Mutating a helical minibinder against a T9SS type A sorting domain

The starting design is an 87-residue minibinder that lays two helices across the strands and adjoining loops of its target, a T9SS type A sorting domain-containing protein from Ignavibacteriota. All structures and binding outcomes here come from computation, not experiment.

Target sequence: MKSQTNFSLEQNYPNPFNPVTKISFHIPNVGDALYASATLGIYNILGELVTTLINQNLSAGKYEIEFDASNLTSGIYYYRLLTNNFTQTRKMLLVK

Starting design: DRIEEIKETMETIEDVLKVLRKYVKYLEKQGGKNGASERLKKVKEQIKNFEKQYALLMKKLEKEEAKAKKSGEDSKSAKKKKKKKNQ

Predicted structure:
Amino acid sequence: MKSQTNFSLEQNYPNPFNPVTKISFHIPNVGDALYASATLGIYNILGELVTTLINQNLSAGKYEIEFDASNLTSGIYYYRLLTNNFTQTRKMLLVK
Amino acid sequence: DRIEEIKETMETIEDVLKVLRKYVKYLEKQGGKNGASERLKKVKEQIKNFEKQYALLMKKLEKEEAKAKKSGEDSKSAKKKKKKKNQ
């Protein structure tokens, strides 16, 4: 499999969304380790944590997480994938 | 959060507000026909929420710009201290 040798965090789909979207990311093989510690969090525009979608050790592979924002107001939110070796943040647009 | 990221997010909100405000004008011309009154209430609430986010980002941008300026001023203050010592 040549398509994903690195971590990646994809743009959520749909975007804009109402109130459900999917967030996808990839965990590559990391040296000799079978697992990577991974956190996927949702943050407001002030950078405050709204909720944590993933906080666990994950094996290499592609992941798809459903996020339901029914309890949030319309606006822009960030989602961030954080591992020991990778950090990426993306914006998503909630229009309820 | 970097200053550039905040500015990009504020630009996105400006674009969204422009679209929503045009939609309000369209809905107001409908005069309550075809559910326009109910949709108008919803769009006005969306505008309120985006305006709140924009105001919060403006305050955050001011704070971040002040931090960057303060770091530059601390460097200038160190140079001033050296100059005064050499007098």

On binder helix 1, T9, T12 and I13 gather around target I76, while E5 meets target Y78 and V16 meets target L93. T9 also hydrogen-bonds to Y78 and touches target K91. On helix 2, Q46 rests against target V95 and hydrogen-bonds to the backbone of target K96, N49 sits on target S74, and F50 covers target G75 and L93. Binder Q53 hydrogen-bonds to the I76 backbone and joins L56 and L57 around target I45, with K60 reaching target L46. Each variant is made from the working design, the best so far, and compared with it. Mutations are always in the binder.

N49D is predicted to improve binding. Aspartate lies against target S74 just as asparagine does, so the difference may come from placing a negative charge beside this polar loop without adding bulk. Elsewhere, binder Q46 and F50 gain contact with target K96 and V95, while binder E5, T9 and K60 ease away from target Y78, K91 and L46, respectively. D49 enters the working design.

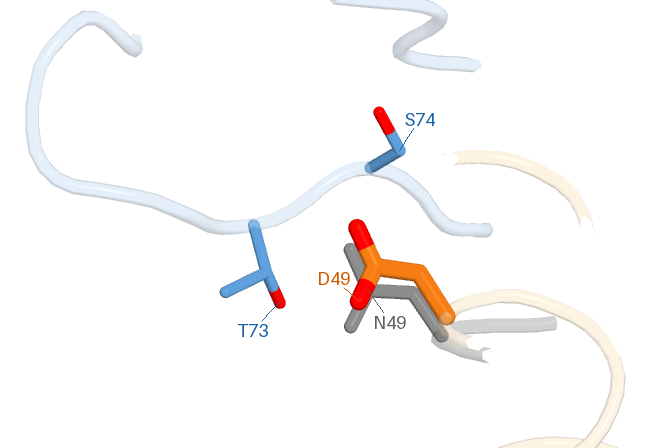
N49D beside target T73 and S74, with the old side chain in gray, the new one in orange and target residues in blue. Dashes in these pictures mark polar contacts in a single prediction; some don't hold up in repeat predictions, and the text doesn't count them.

F50Y/L56F is expected to be a far weaker binder. In the working design, F50 spans target S74, G75, L93 and V95, and L56 leans on target I45. The variant cannot be placed reliably on the target. Burying a hydroxyl at 50 or fitting a ring at 56 could each be costly, but their effects cannot be separated here.

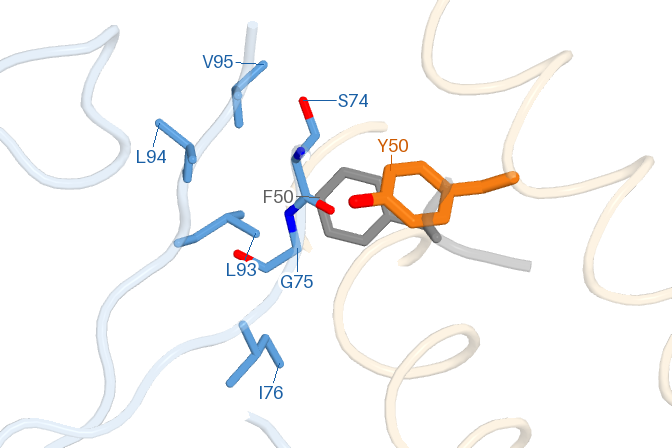
F50Y among target S74, G75, I76, L93, L94 and V95.

E5Q/D49N is expected to reduce affinity. Binder Q5 sits more fully against target Y78 than the glutamate does, but N49 only grazes target T73 and S74, where aspartate has steady contact with S74. Undoing N49D could account for the loss by itself, so this says little about glutamine at 5.

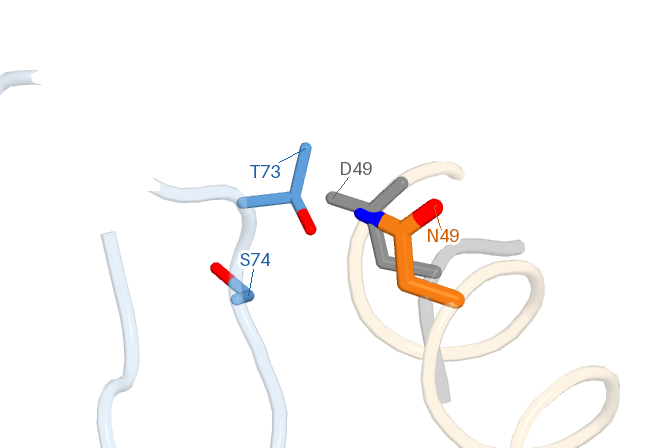
D49N next to target T73 and S74.

With D49Y, binding is predicted to be severely impaired. The aspartate against target S74 gives way to a large aromatic side chain, and no dependable bound arrangement emerges. The loop plausibly lacks room for the ring, and the lost charge may add to the cost.

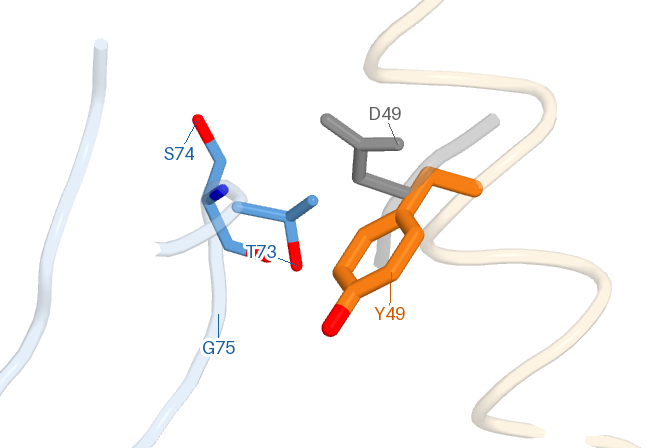
D49Y near target T73, S74 and G75, with the variant laid onto the earlier design's pose.

The pair E5K/L56F is expected to reduce affinity sharply. Beforehand, binder E5 just brushes target Y78 and L56 rests on target I45; afterward, the binder's position is uncertain. L56F has now appeared in two large losses, which casts suspicion on it, although a lysine at 5 could also be repelled by target K91.

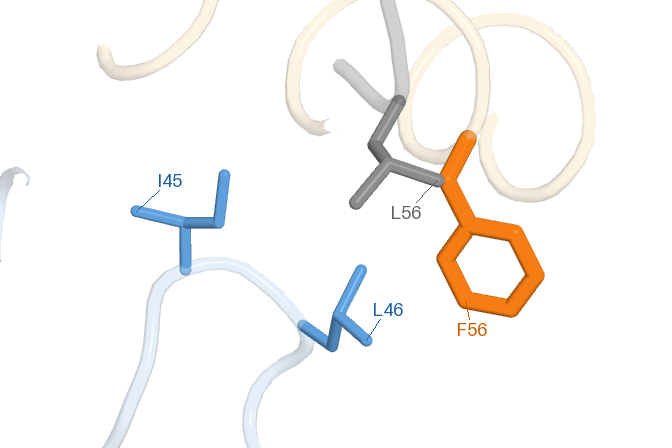
L56F alongside target I45 and L46.

T9Q is predicted to impair binding greatly. Threonine does two jobs with a compact side chain, nestling against target I76 and hydrogen-bonding to target Y78. Glutamine carries its polar group farther out and probably cannot do both, though the modelled complex is too uncertain to show its contacts. The working design still carries only N49D.

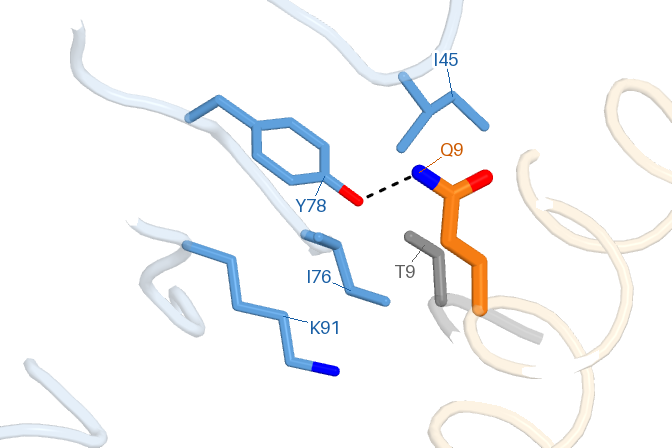
T9Q with target I45, I76, Y78 and K91.

T12D is expected to enhance affinity. In the working design, T12 touches target I76 and hydrogen-bonds to target K91. Aspartate gives up the I76 contact and forms a salt bridge with K91, suggesting that pairing with the lysine's charge is worth more here than a little nonpolar contact. Binder E5 and K60 also settle back onto target Y78 and L46. D12 is carried forward.

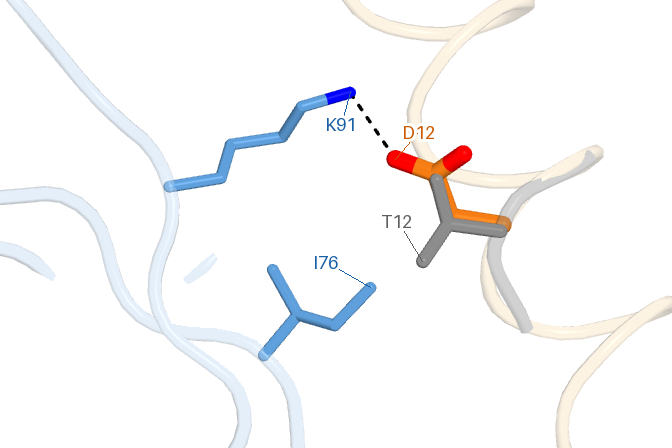
T12D beside target I76 and K91.

D49E yields what is expected to be a much weaker binder. Where aspartate simply rests against target S74, glutamate hydrogen-bonds to both its side chain and its backbone, so the contacts do not explain the loss. Taken with the asparagine and tyrosine variants, the result suggests that position 49 needs a side chain both short and acidic.

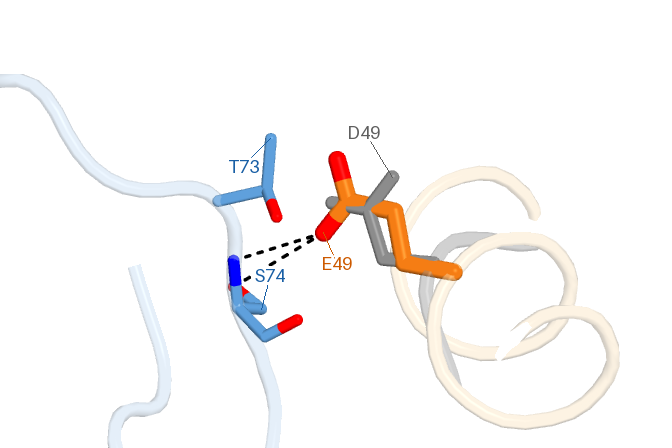
D49E next to target T73 and S74.

For L56N, the prediction is strongly impaired binding. Binder L56 makes only glancing contact with target I45 and L46 at this stage, yet with asparagine the binder has no well-defined placement. A polar amide may be a poor partner for these aliphatic residues. Since both phenylalanine variants also fare badly, leucine's shape may count along with its hydrophobicity.

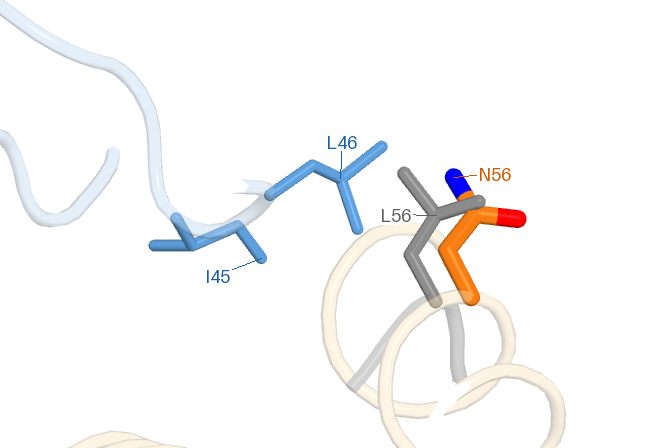
L56N alongside target I45 and L46.

D1S is predicted to leave binding about the same. The position lies in a loop at the binder's N terminus, and neither side chain keeps contact with the target. The working design remains T12D/N49D.

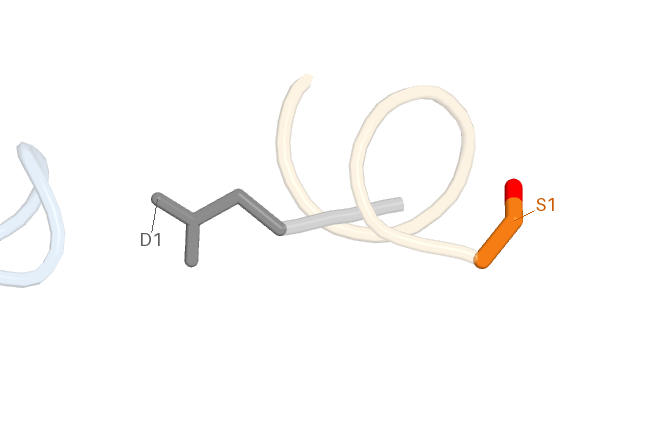
D1S, with the old binder laid onto the new pose and no target residue near enough to draw.

L20K/E45R is expected to be a stronger binder. Neither original residue engages the target consistently, whereas K20 on helix 1 skims target V95 and R45 on helix 2 skims target K96. Such faint contacts do not explain the gain, particularly as one brings two positive side chains together. Overall charge or helix stability might contribute. Both mutations are kept, with neither singled out for credit.

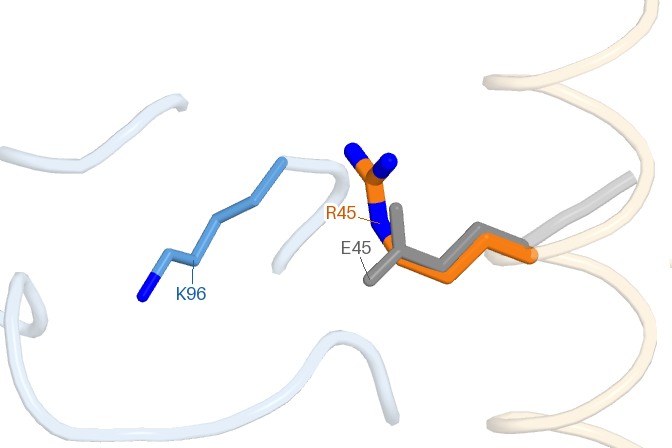
E45R near target K96.

E8D/Q53M is predicted to impair binding severely. Binder position 8 stays at the fringe of target K91 with either acid. Methionine at 53 preserves the contacts with target I45 and G75 but cannot make glutamine's hydrogen bond to the I76 backbone. Binder D49 also loses its contact with target S74, and binder R2 loses a hydrogen bond to the backbone of target L46. Leaving the I76 backbone without its partner is a likely cause, although E8D cannot be cleared.

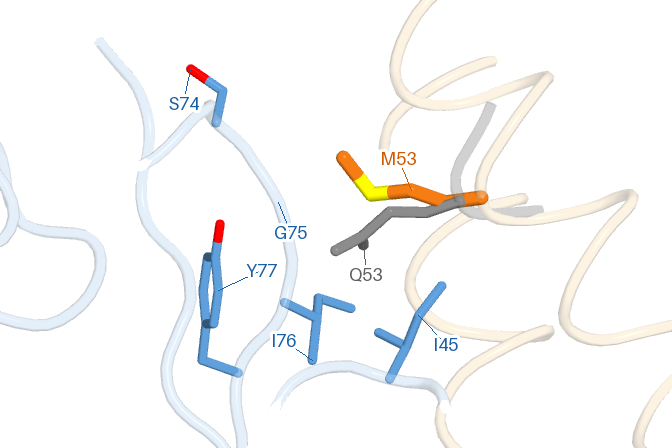
Q53M among target I45, S74, G75, I76 and Y77.

Together, E5M/E8S/E11K/K42R are expected to enhance affinity. Binder M5 extends the glutamate's contact with target Y78 to T89 and K91, as suits a flexible nonpolar chain lying across strands. S8 hydrogen-bonds to target K91, which E8 only brushes. Position 11 remains out of steady contact, and position 42 remains marginal to target K96. The new contacts point to 5 and 8, but no mutation is isolated, and all four join the working design.

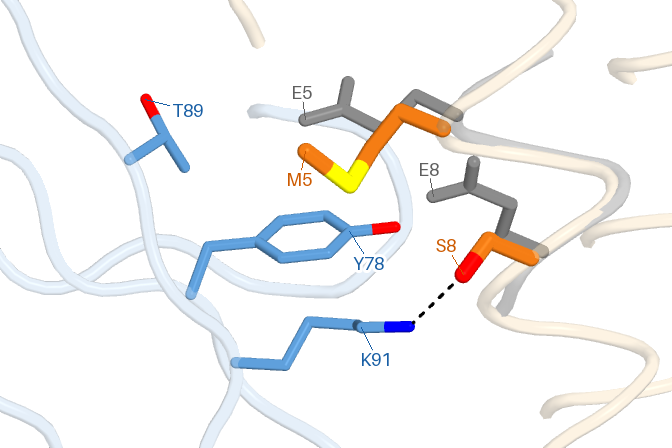
E5M and E8S with target Y78, T89 and K91.

Expected affinity is essentially unchanged by K70A/D74S. Both binder positions lie far along helix 2, with no lasting target contact before or after, and the mutations are not kept.

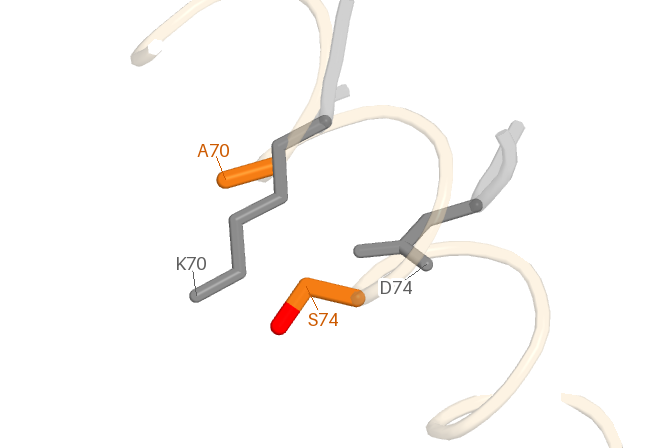
K70A and D74S in the binder, with no target residue close enough to draw.

D15R is predicted to make little difference to binding. Although it reverses a charge on helix 1 next to binder V16, neither aspartate nor arginine holds a contact with the target. The working design retains D15.

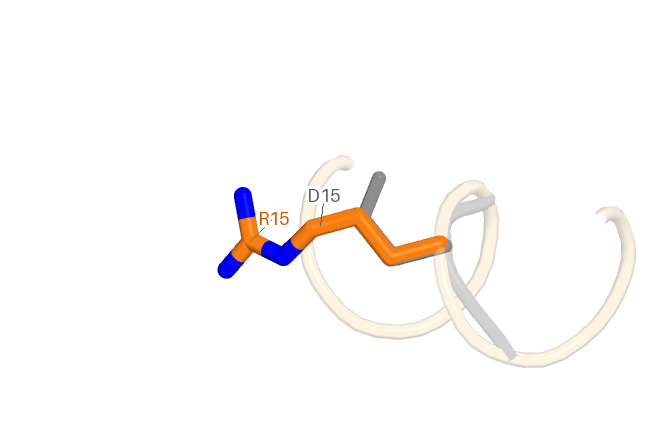
D15R, with no target residue within drawing distance.

M5E/D12T is expected to be a weaker binder. The methionine's spread over target Y78, T89 and K91 shrinks to light contact with Y78 and K91, and T12 returns to target I76 at the expense of the K91 salt bridge. This agrees with the earlier gain from T12D alone, but leaves the separate worth of M5 open.

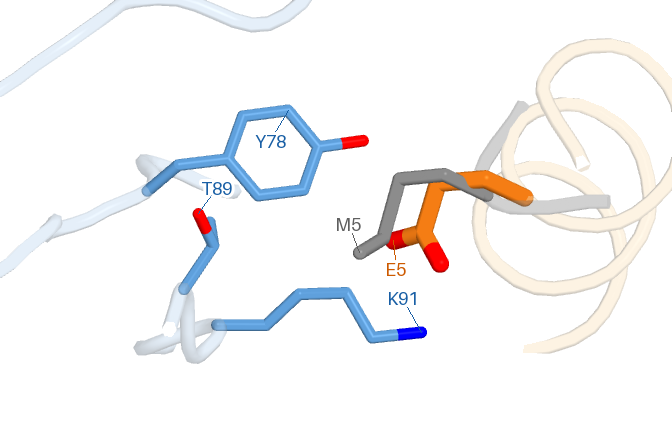
M5E beside target Y78, T89 and K91.

K20D/R45S is expected to reduce affinity substantially. The faint contacts of binder K20 with target V95 and R45 with target K96 disappear, and binder D49 slips off target S74, although the backbone of binder S8 gains a hydrogen bond to target K91. These changes seem small for so large an effect. This pair removes positive charge where L20K/E45R adds it, so longer-range electrostatics is one possible explanation. K20 and R45 stay.

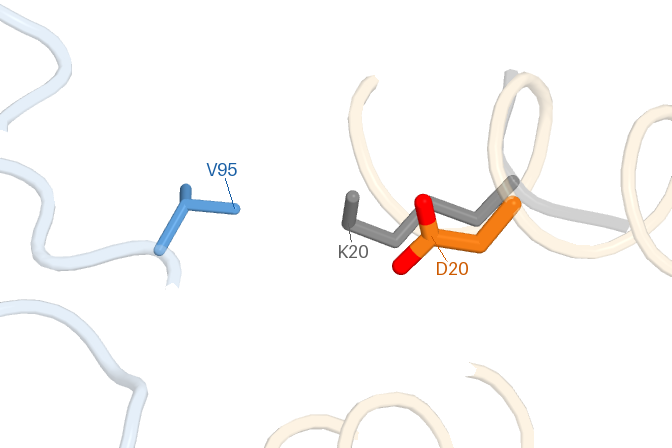
K20D near target V95.

The best design overall carries E5M/E8S/E11K/T12D/L20K/K42R/E45R/N49D. It is expected to be a far stronger binder than the starting design, and its interface is modelled with confidence.

Final design: DRIEMIKSTMKDIEDVLKVKRKYVKYLEKQGGKNGASERLKRVKRQIKDFEKQYALLMKKLEKEEAKAKKSGEDSKSAKKKKKKKNQ

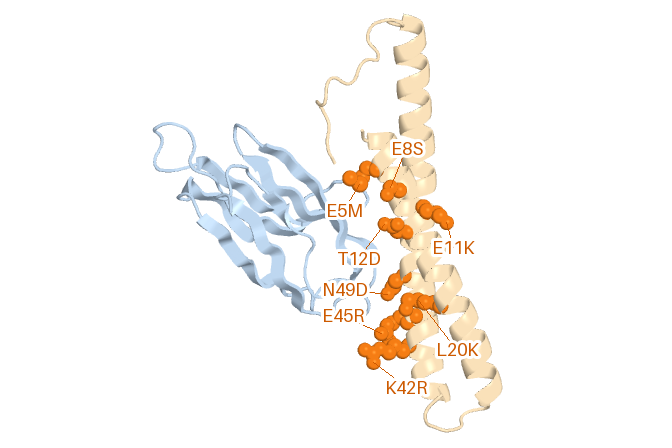
The whole final complex, with the target in pale blue, the binder in pale orange and side chains that differ from the start as orange spheres.

The predictions favor a binder that covers the target's nonpolar surface and meets the nearby polar groups with side chains of suitable length. On helix 1, that means a compact threonine at 9 for target I76 and Y78, and an aspartate at 12 for target K91. Methionine at 5 and serine at 8 also engage K91, though their support comes from combined mutations. Binder I13, V16 and L57 supply aliphatic cover for target I76, L93 and I45, respectively, with no alternatives tested.

On helix 2, the predictions favor a short acid at 49 against target S74 and leucine at 56 against target I45. Paired mutations also argue for keeping phenylalanine at 50 over target G75 and L93, glutamine at 53 for the I76 backbone, and basic residues at binder 20 and 45 near the target's C terminus. Changes at binder 1, 15, 70 and 74 offer little predicted benefit. The clearest things to avoid are a longer side chain at 9 or 49, even one that adds hydrogen bonds, and a small polar residue at 56.